# Tuning a nanobody against a plasmid stabilization protein

A leucine on a strand near the target's N-terminus stood out in this site, because the starting nanobody's CDR3 met both its backbone and its side chain. The rest of the site was largely helical. The target was a plasmid stabilization system protein from the Patescibacteria group.

Target sequence: MQHFLSKQFEKSFSKLSRGVKSKAIGQLTIFVVDHMDVRLNNHSLAGKWSNYRSINITGNIRAIYIEVNENTARFVDIGSHPKLYG

Starting nanobody: QVQLVESGGGLVQAGDSLTLSCAASGRTSSIENMGWFRQHPGKEREFVASITWDGGDIYYADSVKGRFTISRDDVKNMVYLQMNSLKPEDTAVYYCAALVFDKDDGYVILKLYWGQGTQVTVSS

This is the structural model for those sequences.
């Protein structure tokens, strides 16, 4: 499975604190190994984000991605619950 | 390309310490995160520890926290895992891993590079 970051994800990522960036890098490493690892809390989303999935970065920071096809995942944004869903 | 070579594995007794080393070569300036995973017999690889290349922030799996220490030597492009108070449950093949954000044609692609693995066996 190929994994890439959208421009919006990169923009949102660049605004994160250094510690949250480091957590995100750690979780993305786990994702590339096994996107269903229990530490990710990977789950489908509804509403605005129908057809997208979420993984946990910190207690309140999430990364949102979509499976573009069976072999490709695209991370589309990262942020706090109010930023992403509000 | 990034190449990773682990060393330092072996057979030890419960309670002993062991230090694993990982030498990185190639395009090491592109590394964002380096760390260690381990694979128990018949299981999938599981996260052990990582250290971010830029900020040096360190993360541990709960099962090793307080016993294992990850560190790096930027001059030698080395990452180390010092494993103290080893338990039989720590028996696994330990893999060094490096996450790279690879920019290609205006896109960022996540690439994960692996070493060959080094066996750690902890007898009771």
């Amino acid at each position: 499975m190929q994994h890439f970051l959208s421009k919006q994800f990169e923009k949102s990522f660049s605004k994160l604190s250094r510690g949250v960036k480091s957590k995100a890098i750690g979780q993305l490493t786990i994702f590339v190994v096994d996107h269903m690892d229990v530490r990710l809390n990977n789950h489908s989303l509804a509403g605005k984000w129908s057809n997208y999935r979420s993984i946990n970065i910190t207690g309140n920071i999430r990364a949102i991605y979509i499976e573009v096809n069976e072999n490709t995942a695209r991370f589309v944004d990262i942020g706090s619950h109010p930023k992403l869903y509000g | 390309q990034v190449q990773l070579v682990e060393s330092g594995g072996g057979l030890v007794q419960a309670g002993d310490s062991l230090t694993l080393s990982c030498a990185a070569s190639g395009r090491t300036s592109s590394i964002e995160n380096m760390g260690w995973f381990r694979q128990h017999p018949g299981k999938e690889r599981e996260f052990v520890a990582s250290i971010t290349w830029d900020g040096g922030d360190i993360y541990y799996a709960d099962s090793v926290k307080g016993r294992f220490t990850i560190s790096r030597d930027d001059v030698k492009n080395m990452v180390y895992l010092q494993m103290n108070s080893l338990k039989p449950e720590d028996t696994a093949v330990y893999y060094c891993a490096a996450l790279v954000f690879d920019k290609d044609d205006g896109y960022v692609i996540l690439k994960l590079y692996w070493g060959q693995g080094t066996q750690v066996t902890v007898s009771s």

All structures were computed, and each mutation's effect was deduced from a model's rating of the interface, not measured. Every step altered the parent, meaning the best design so far. Numbering runs sequentially along each chain, without an antibody scheme, and mutated residues always belong to the nanobody.

## 1. p.Glu32Met

Glu32 in CDR1 rested against target Ile25. Methionine left the ranking essentially unchanged, and the parent stayed. It touched the same isoleucine, suggesting that this contact needed no charge.

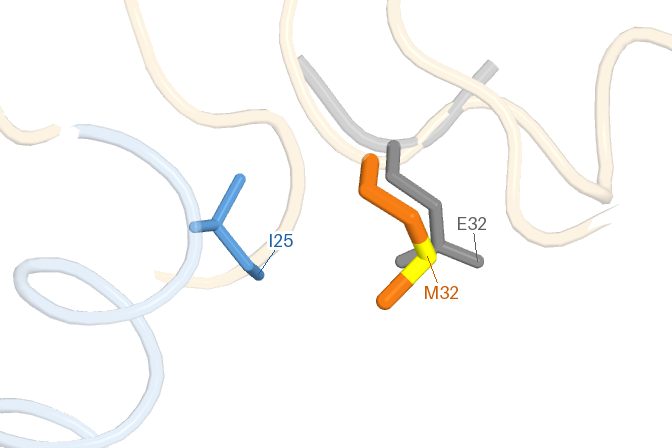
The p.Glu32Met mutation beside target Ile25, with the old side chain gray, the new one orange and target residues blue. In every panel, a dashed line is a polar contact in that particular model; the discussion ignores those that don't recur across predictions.

## 2. p.Leu110Phe/p.Leu112Asn

In CDR3, Leu110 paired its backbone with target His3 and nestled among His3, Leu5, Leu28 and Val32, while Leu112 also met target Val32. The variant ranked far worse. It could not be placed reliably, perhaps because the ring crowded this hydrophobic patch or asparagine was too polar for it.

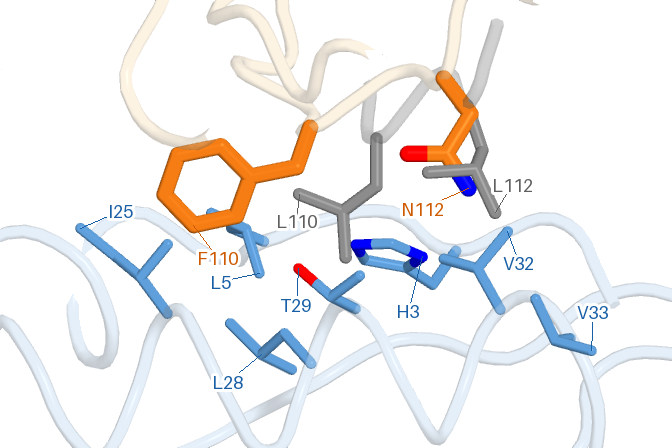
The p.Leu110Phe/p.Leu112Asn mutations with target His3, Leu5, Leu28 and Val32.

## 3. p.Leu99Ile/p.Val108Phe

Also in CDR3, Leu99 lay against target Thr29, and Val108 touched target Leu5 and Glu10, hydrogen-bonding to the Leu5 backbone. A large predicted loss followed. No dependable complex emerged; either altered branching at 99 or bulk at 108 may have interfered.

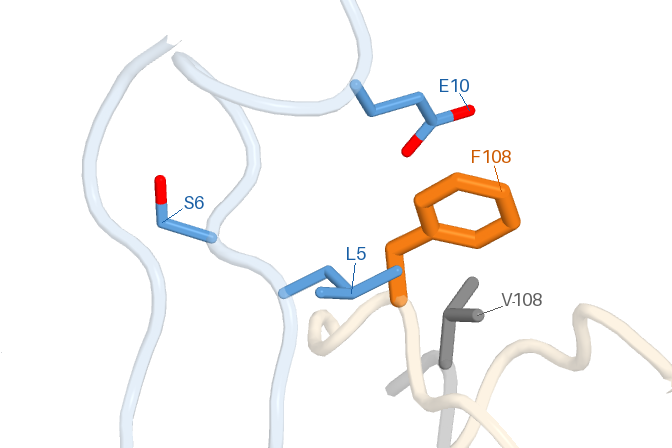
The p.Val108Phe mutation near target Leu5, Ser6 and Glu10.

## 4. p.Phe101Leu/p.Gly106Tyr

Phe101 covered target Leu5, and its CDR3 neighbor Gly106 grazed target Lys7. The modelled interface deteriorated sharply. With the placement uncertain, the lost aromatic ring and the lost glycine flexibility were both plausible causes.

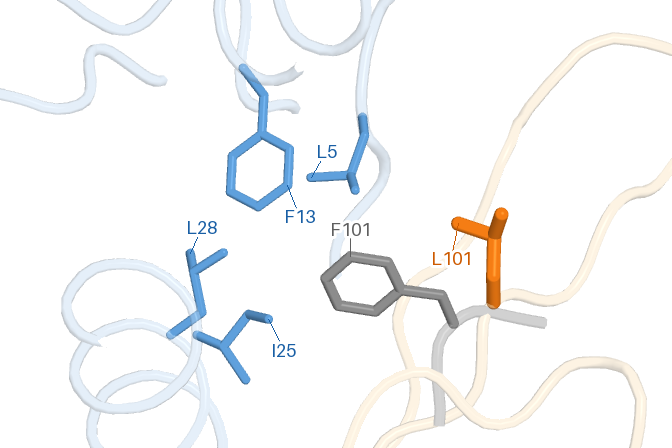
The p.Phe101Leu mutation among target Leu5, Phe13, Ile25 and Leu28.

## 5. p.Asp57Leu/p.Leu99Arg

Asp57 in CDR2 hydrogen-bonded to target Ser22, and Leu99 contacted target Thr29. This pair ranked far below the parent. The docking was unreliable, but leucine cannot make that side-chain hydrogen bond, and arginine may have brought charge into nonpolar surroundings.

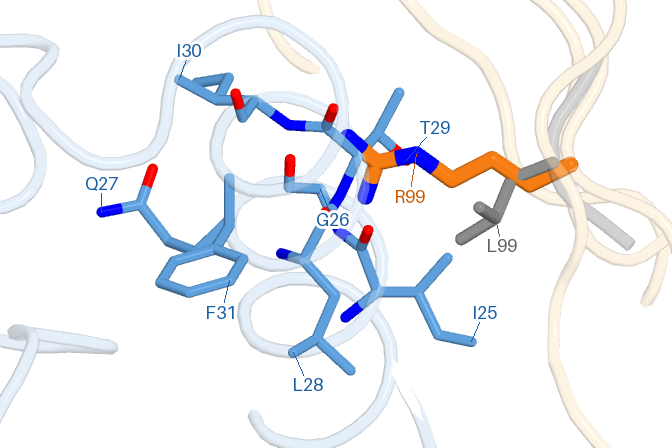
The p.Leu99Arg mutation laid onto the parent's pose, near target Ile25, Leu28 and Thr29.

## 6. p.Glu32Arg/p.Asn33Ala

Both CDR1 residues touched target Ile25, and Asn33 hydrogen-bonded to target Thr29. The modelled interface held steady, and neither mutation was kept. Arg32 still met the isoleucine, while Ala33 lost the hydrogen bond. A new salt bridge from binder Asp57 to target Lys23 may have compensated.

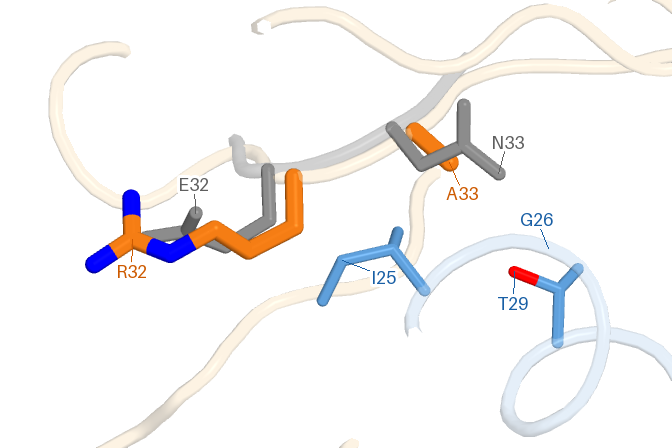
The p.Glu32Arg/p.Asn33Ala mutations beside target Ile25, Gly26 and Thr29.

## 7. p.Thr52Pro/p.Phe101Gln

Thr52 in CDR2 sat against target Ser22, and Phe101 against target Leu5. The predicted loss was large. No trustworthy arrangement was found; proline might have distorted CDR2, or glutamine might have been a poor partner for leucine.

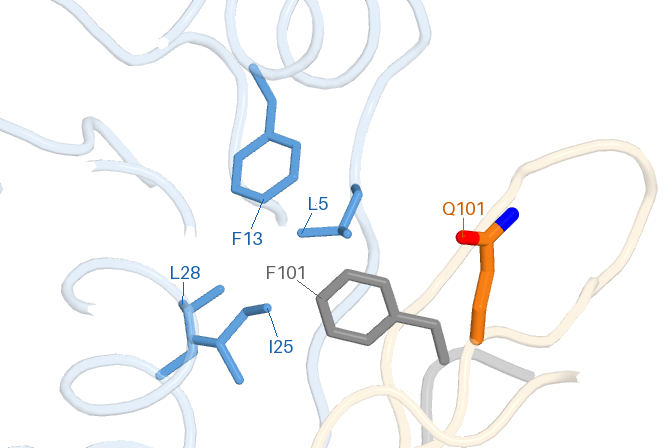
The p.Phe101Gln mutation with target Leu5, Phe13, Ile25 and Leu28.

## 8. p.Leu99Trp

Here Leu99, which leaned on target Thr29, changed alone. The design ranked far worse. Its position on the target became uncertain, and the likeliest explanation was too little room for an indole ring against the helix.

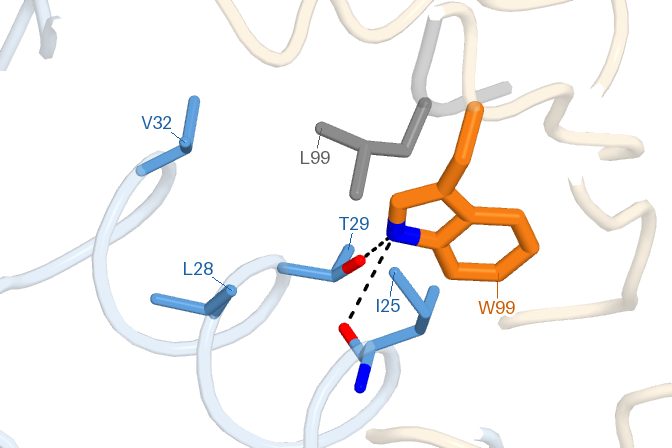
The p.Leu99Trp mutation facing target Ile25, Leu28, Thr29 and Val32.

## 9. p.Asp54Gln/p.Leu112Met

Asp54 in CDR2 had no persistent partner, while Leu112 touched target Val32. The modelled interface improved, and this variant became the parent. Met112 reached target Thr29 as well as Val32, and binder Leu99 picked up target Leu28. Flexible methionine may have fitted better, although Gln54, still without a partner, could have helped by removing a charge.

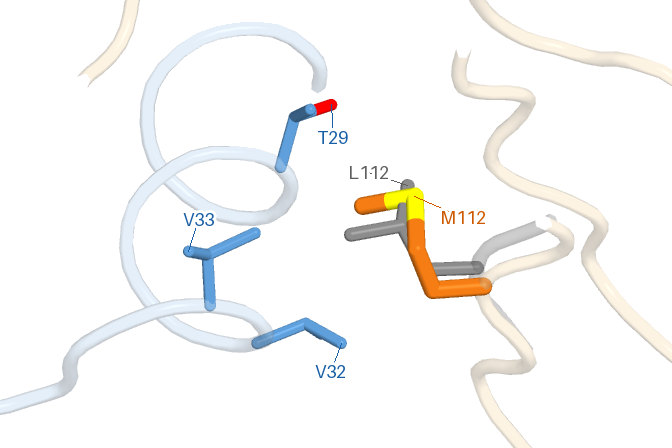
The p.Leu112Met mutation beside target Thr29, Val32 and Val33.

## 10. p.Tyr107Gly

Tyr107 in CDR3 made no lasting contact with the target. Removing its ring brought neither predicted gain nor loss, so the parent stood. Glycine made no lasting contact either, suggesting a dispensable side chain.

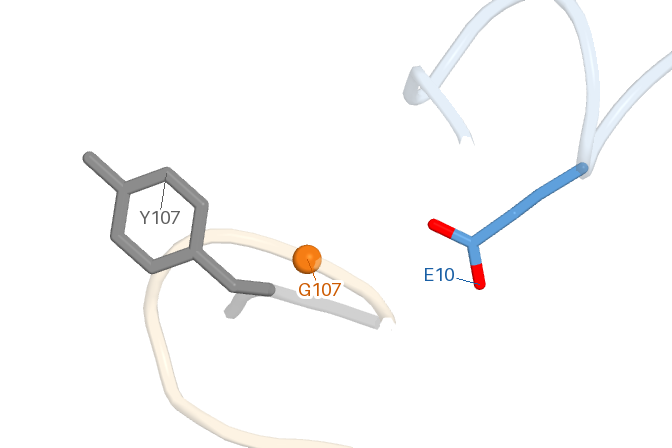
The p.Tyr107Gly mutation near target Glu10.

## 11. p.Gly55Ile

Gly55 in CDR2 had initially hydrogen-bonded through its backbone to target Arg18, but lacked a stable contact in this parent. Isoleucine ranked better and was carried forward. It lay against target Arg18 and Ser22, probably covering surface that glycine could not reach. Despite its charge, arginine offers a hydrocarbon stem for such packing.

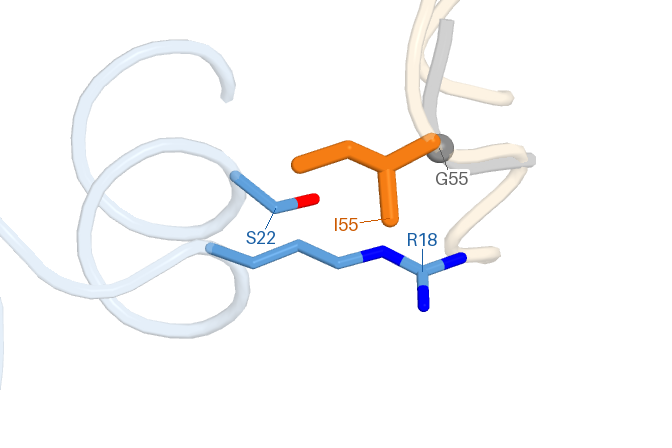
The p.Gly55Ile mutation with target Arg18 and Ser22.

## 12. p.Ile55Gln/p.Leu110Gln

Ile55 met target Arg18 and Ser22, while Leu110 spanned the target's strand and helix, from His3 and Leu5 to Leu28 and Val32. The modelled interface deteriorated greatly. No reliable pose remained. Burying an amide at 110 was a plausible cost, though the two mutations were not separated.

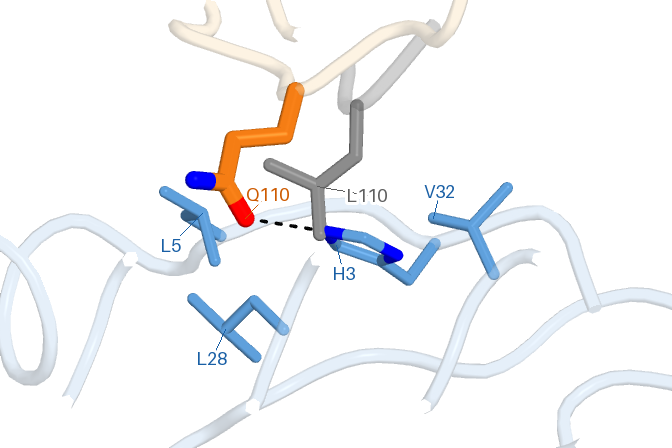
The p.Leu110Gln mutation among target His3, Leu5, Leu28 and Val32.

## 13. p.Asp57Ser/p.Leu99Ser

Asp57 hydrogen-bonded to target Ser22, and Leu99 now covered target Leu28 and Thr29. The result was a large predicted loss. The serines hydrogen-bonded to target Ser22 and Thr29 respectively, but their predecessors' packing vanished, and binder Leu110 lost its backbone pairing with target His3. Small polar groups apparently could not replace that close fit.

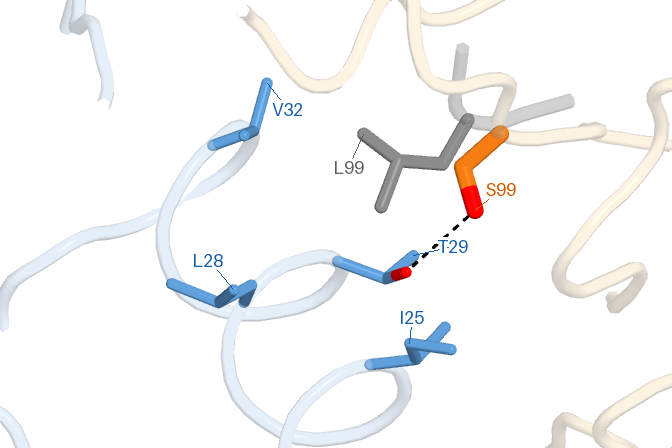
The p.Leu99Ser mutation facing target Ile25, Leu28, Thr29 and Val32.

## 14. p.Ile55His

Ile55, lying on target Arg18 and Ser22, was next replaced alone. Histidine ranked about level and was not adopted. It retained only the Arg18 contact, hinting that reaching the arginine mattered more than exact shape.

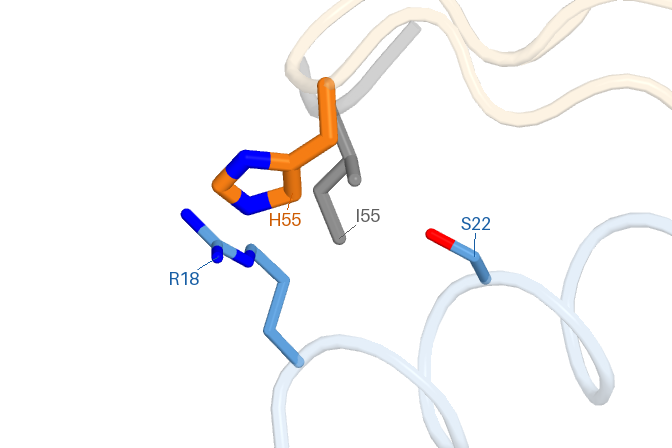
The p.Ile55His mutation beside target Arg18 and Ser22.

## 15. p.Phe101Val/p.Val108Trp

In this parent, Phe101 reached target Leu5, Phe13 and Leu28, and Val108 touched target Leu5 and Glu10. The variant ranked worse. Val101 had no consistent partner, while Trp108 kept the backbone bond and the Glu10 contact but no longer packed against Leu5. Uncovering that target leucine probably contributed.

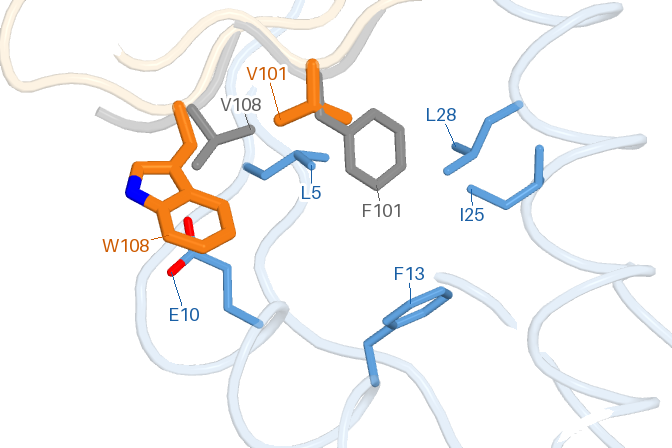
The p.Phe101Val/p.Val108Trp mutations with target Leu5, Glu10, Phe13 and Leu28.

## 16. p.Ile109Arg

Ile109 in CDR3 rested on target Phe4. With arginine the ranking hardly moved, and the parent remained. The contact survived, presumably because arginine's long side chain could also lie along the ring.

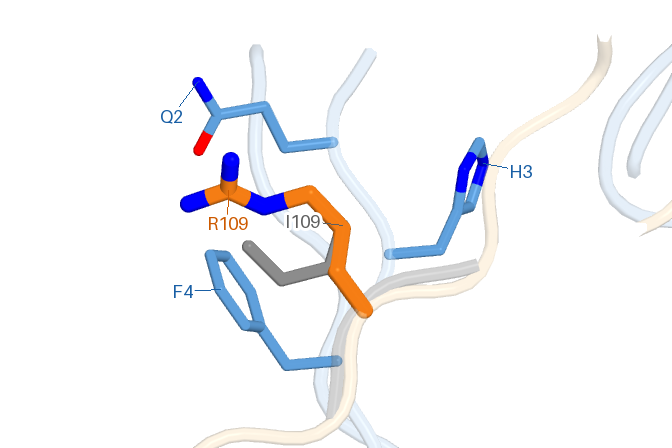
The p.Ile109Arg mutation near target Gln2, His3 and Phe4.

## 17. p.Trp53Val/p.Tyr107Ser

Trp53 in CDR2 had no regular partner, whereas Tyr107 now touched target Phe4. The prediction was much the same, and both mutations were dropped. Neither new residue engaged the target steadily, so both rings seemed peripheral.

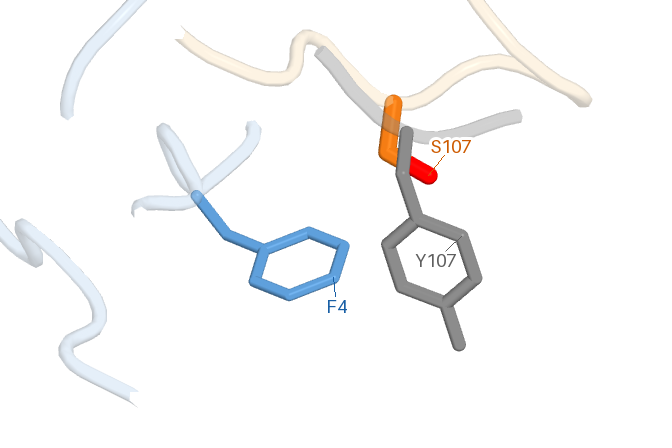
The p.Tyr107Ser mutation beside target Phe4.

## 18. p.Asn33Ala/p.Ile55Leu

Asn33 touched target Ile25 and hydrogen-bonded to Thr29, while Ile55 met target Arg18 and Ser22. The variant roughly tied with the parent, which was retained. Leu55 preserved isoleucine's contacts, and Ala33 only skimmed the helix. As in step 6, the asparagine's hydrogen bond appeared expendable.

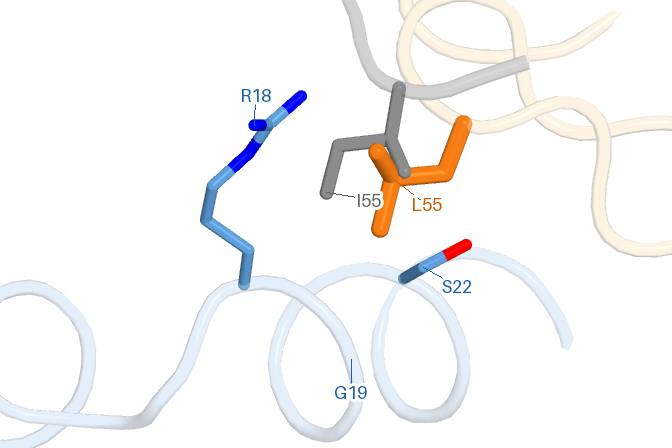
The p.Ile55Leu mutation with target Arg18, Gly19 and Ser22.

## 19. p.Tyr59Glu/p.Tyr107Gly

Tyr59 in CDR2 leaned on target Lys23, and Tyr107 on target Phe4. A predicted gain made this the new parent. Glu59 formed salt bridges with target Lys23 and Arg39, while Gly107 merely brushed target Leu5, Lys7 and Glu10. Since p.Tyr107Gly alone had been neutral in an earlier parent, charge pairing was the likelier cause.

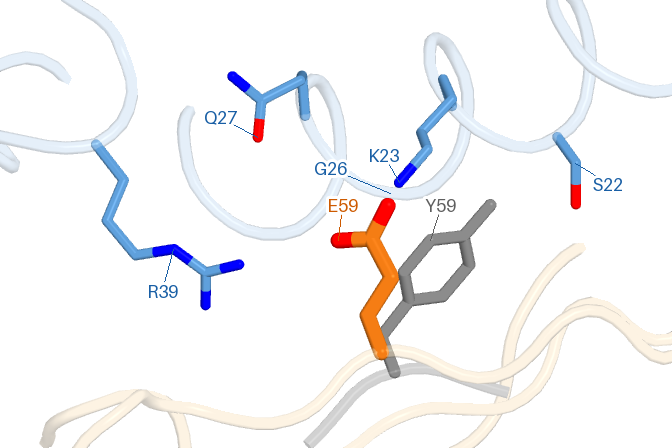
The p.Tyr59Glu mutation near target Ser22, Lys23 and Arg39.

## What the predictions favored

The best design came from step 19 and ranked far better than the start. It carried p.Asp54Gln/p.Gly55Ile/p.Tyr59Glu/p.Tyr107Gly/p.Leu112Met.

Final nanobody: QVQLVESGGGLVQAGDSLTLSCAASGRTSSIENMGWFRQHPGKEREFVASITWQIGDIEYADSVKGRFTISRDDVKNMVYLQMNSLKPEDTAVYYCAALVFDKDDGGVILKMYWGQGTQVTVSS

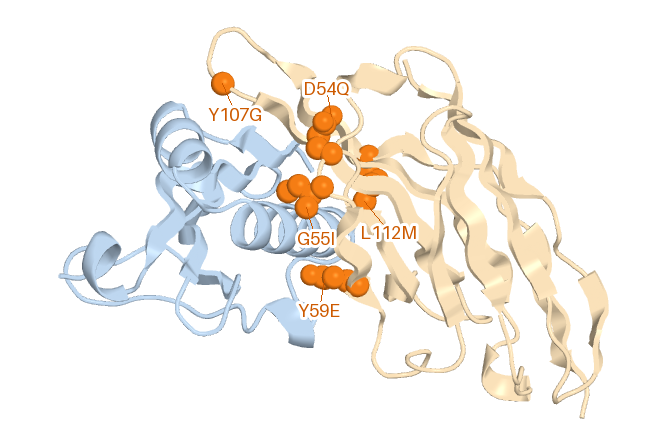
The final complex, with the target pale blue, the binder pale orange and side chains that differ from the start as orange spheres.

The predictions favored a hydrophobic CDR3 whose backbone paired with the target's strand at His3 and Leu5. Binder Phe101, Val108 and Leu110 gathered around target Leu5, while binder Leu99, Leu110 and Met112 covered the helix at Leu28, Thr29 and Val32. Framework Phe37, Phe47 and Trp114 added contacts but were never varied.

In CDR2, the models preferred isoleucine, leucine or histidine at 55 to reach target Arg18, and glutamate at 59 facing target Lys23 and Arg39. Binder Thr52 and Asp57 supplied hydrogen bonds to target Ser22. Binder positions 32, 33, 53, 107 and 109 tolerated the substitutions tried.

The clearest thing to avoid was tryptophan at 99. Every other variant altering binder positions 99, 101, 108 or 110 also ranked worse, though always with two mutations at once. Overall, the predictions favored preserving that nonpolar core and adding packing and complementary charge around its rim.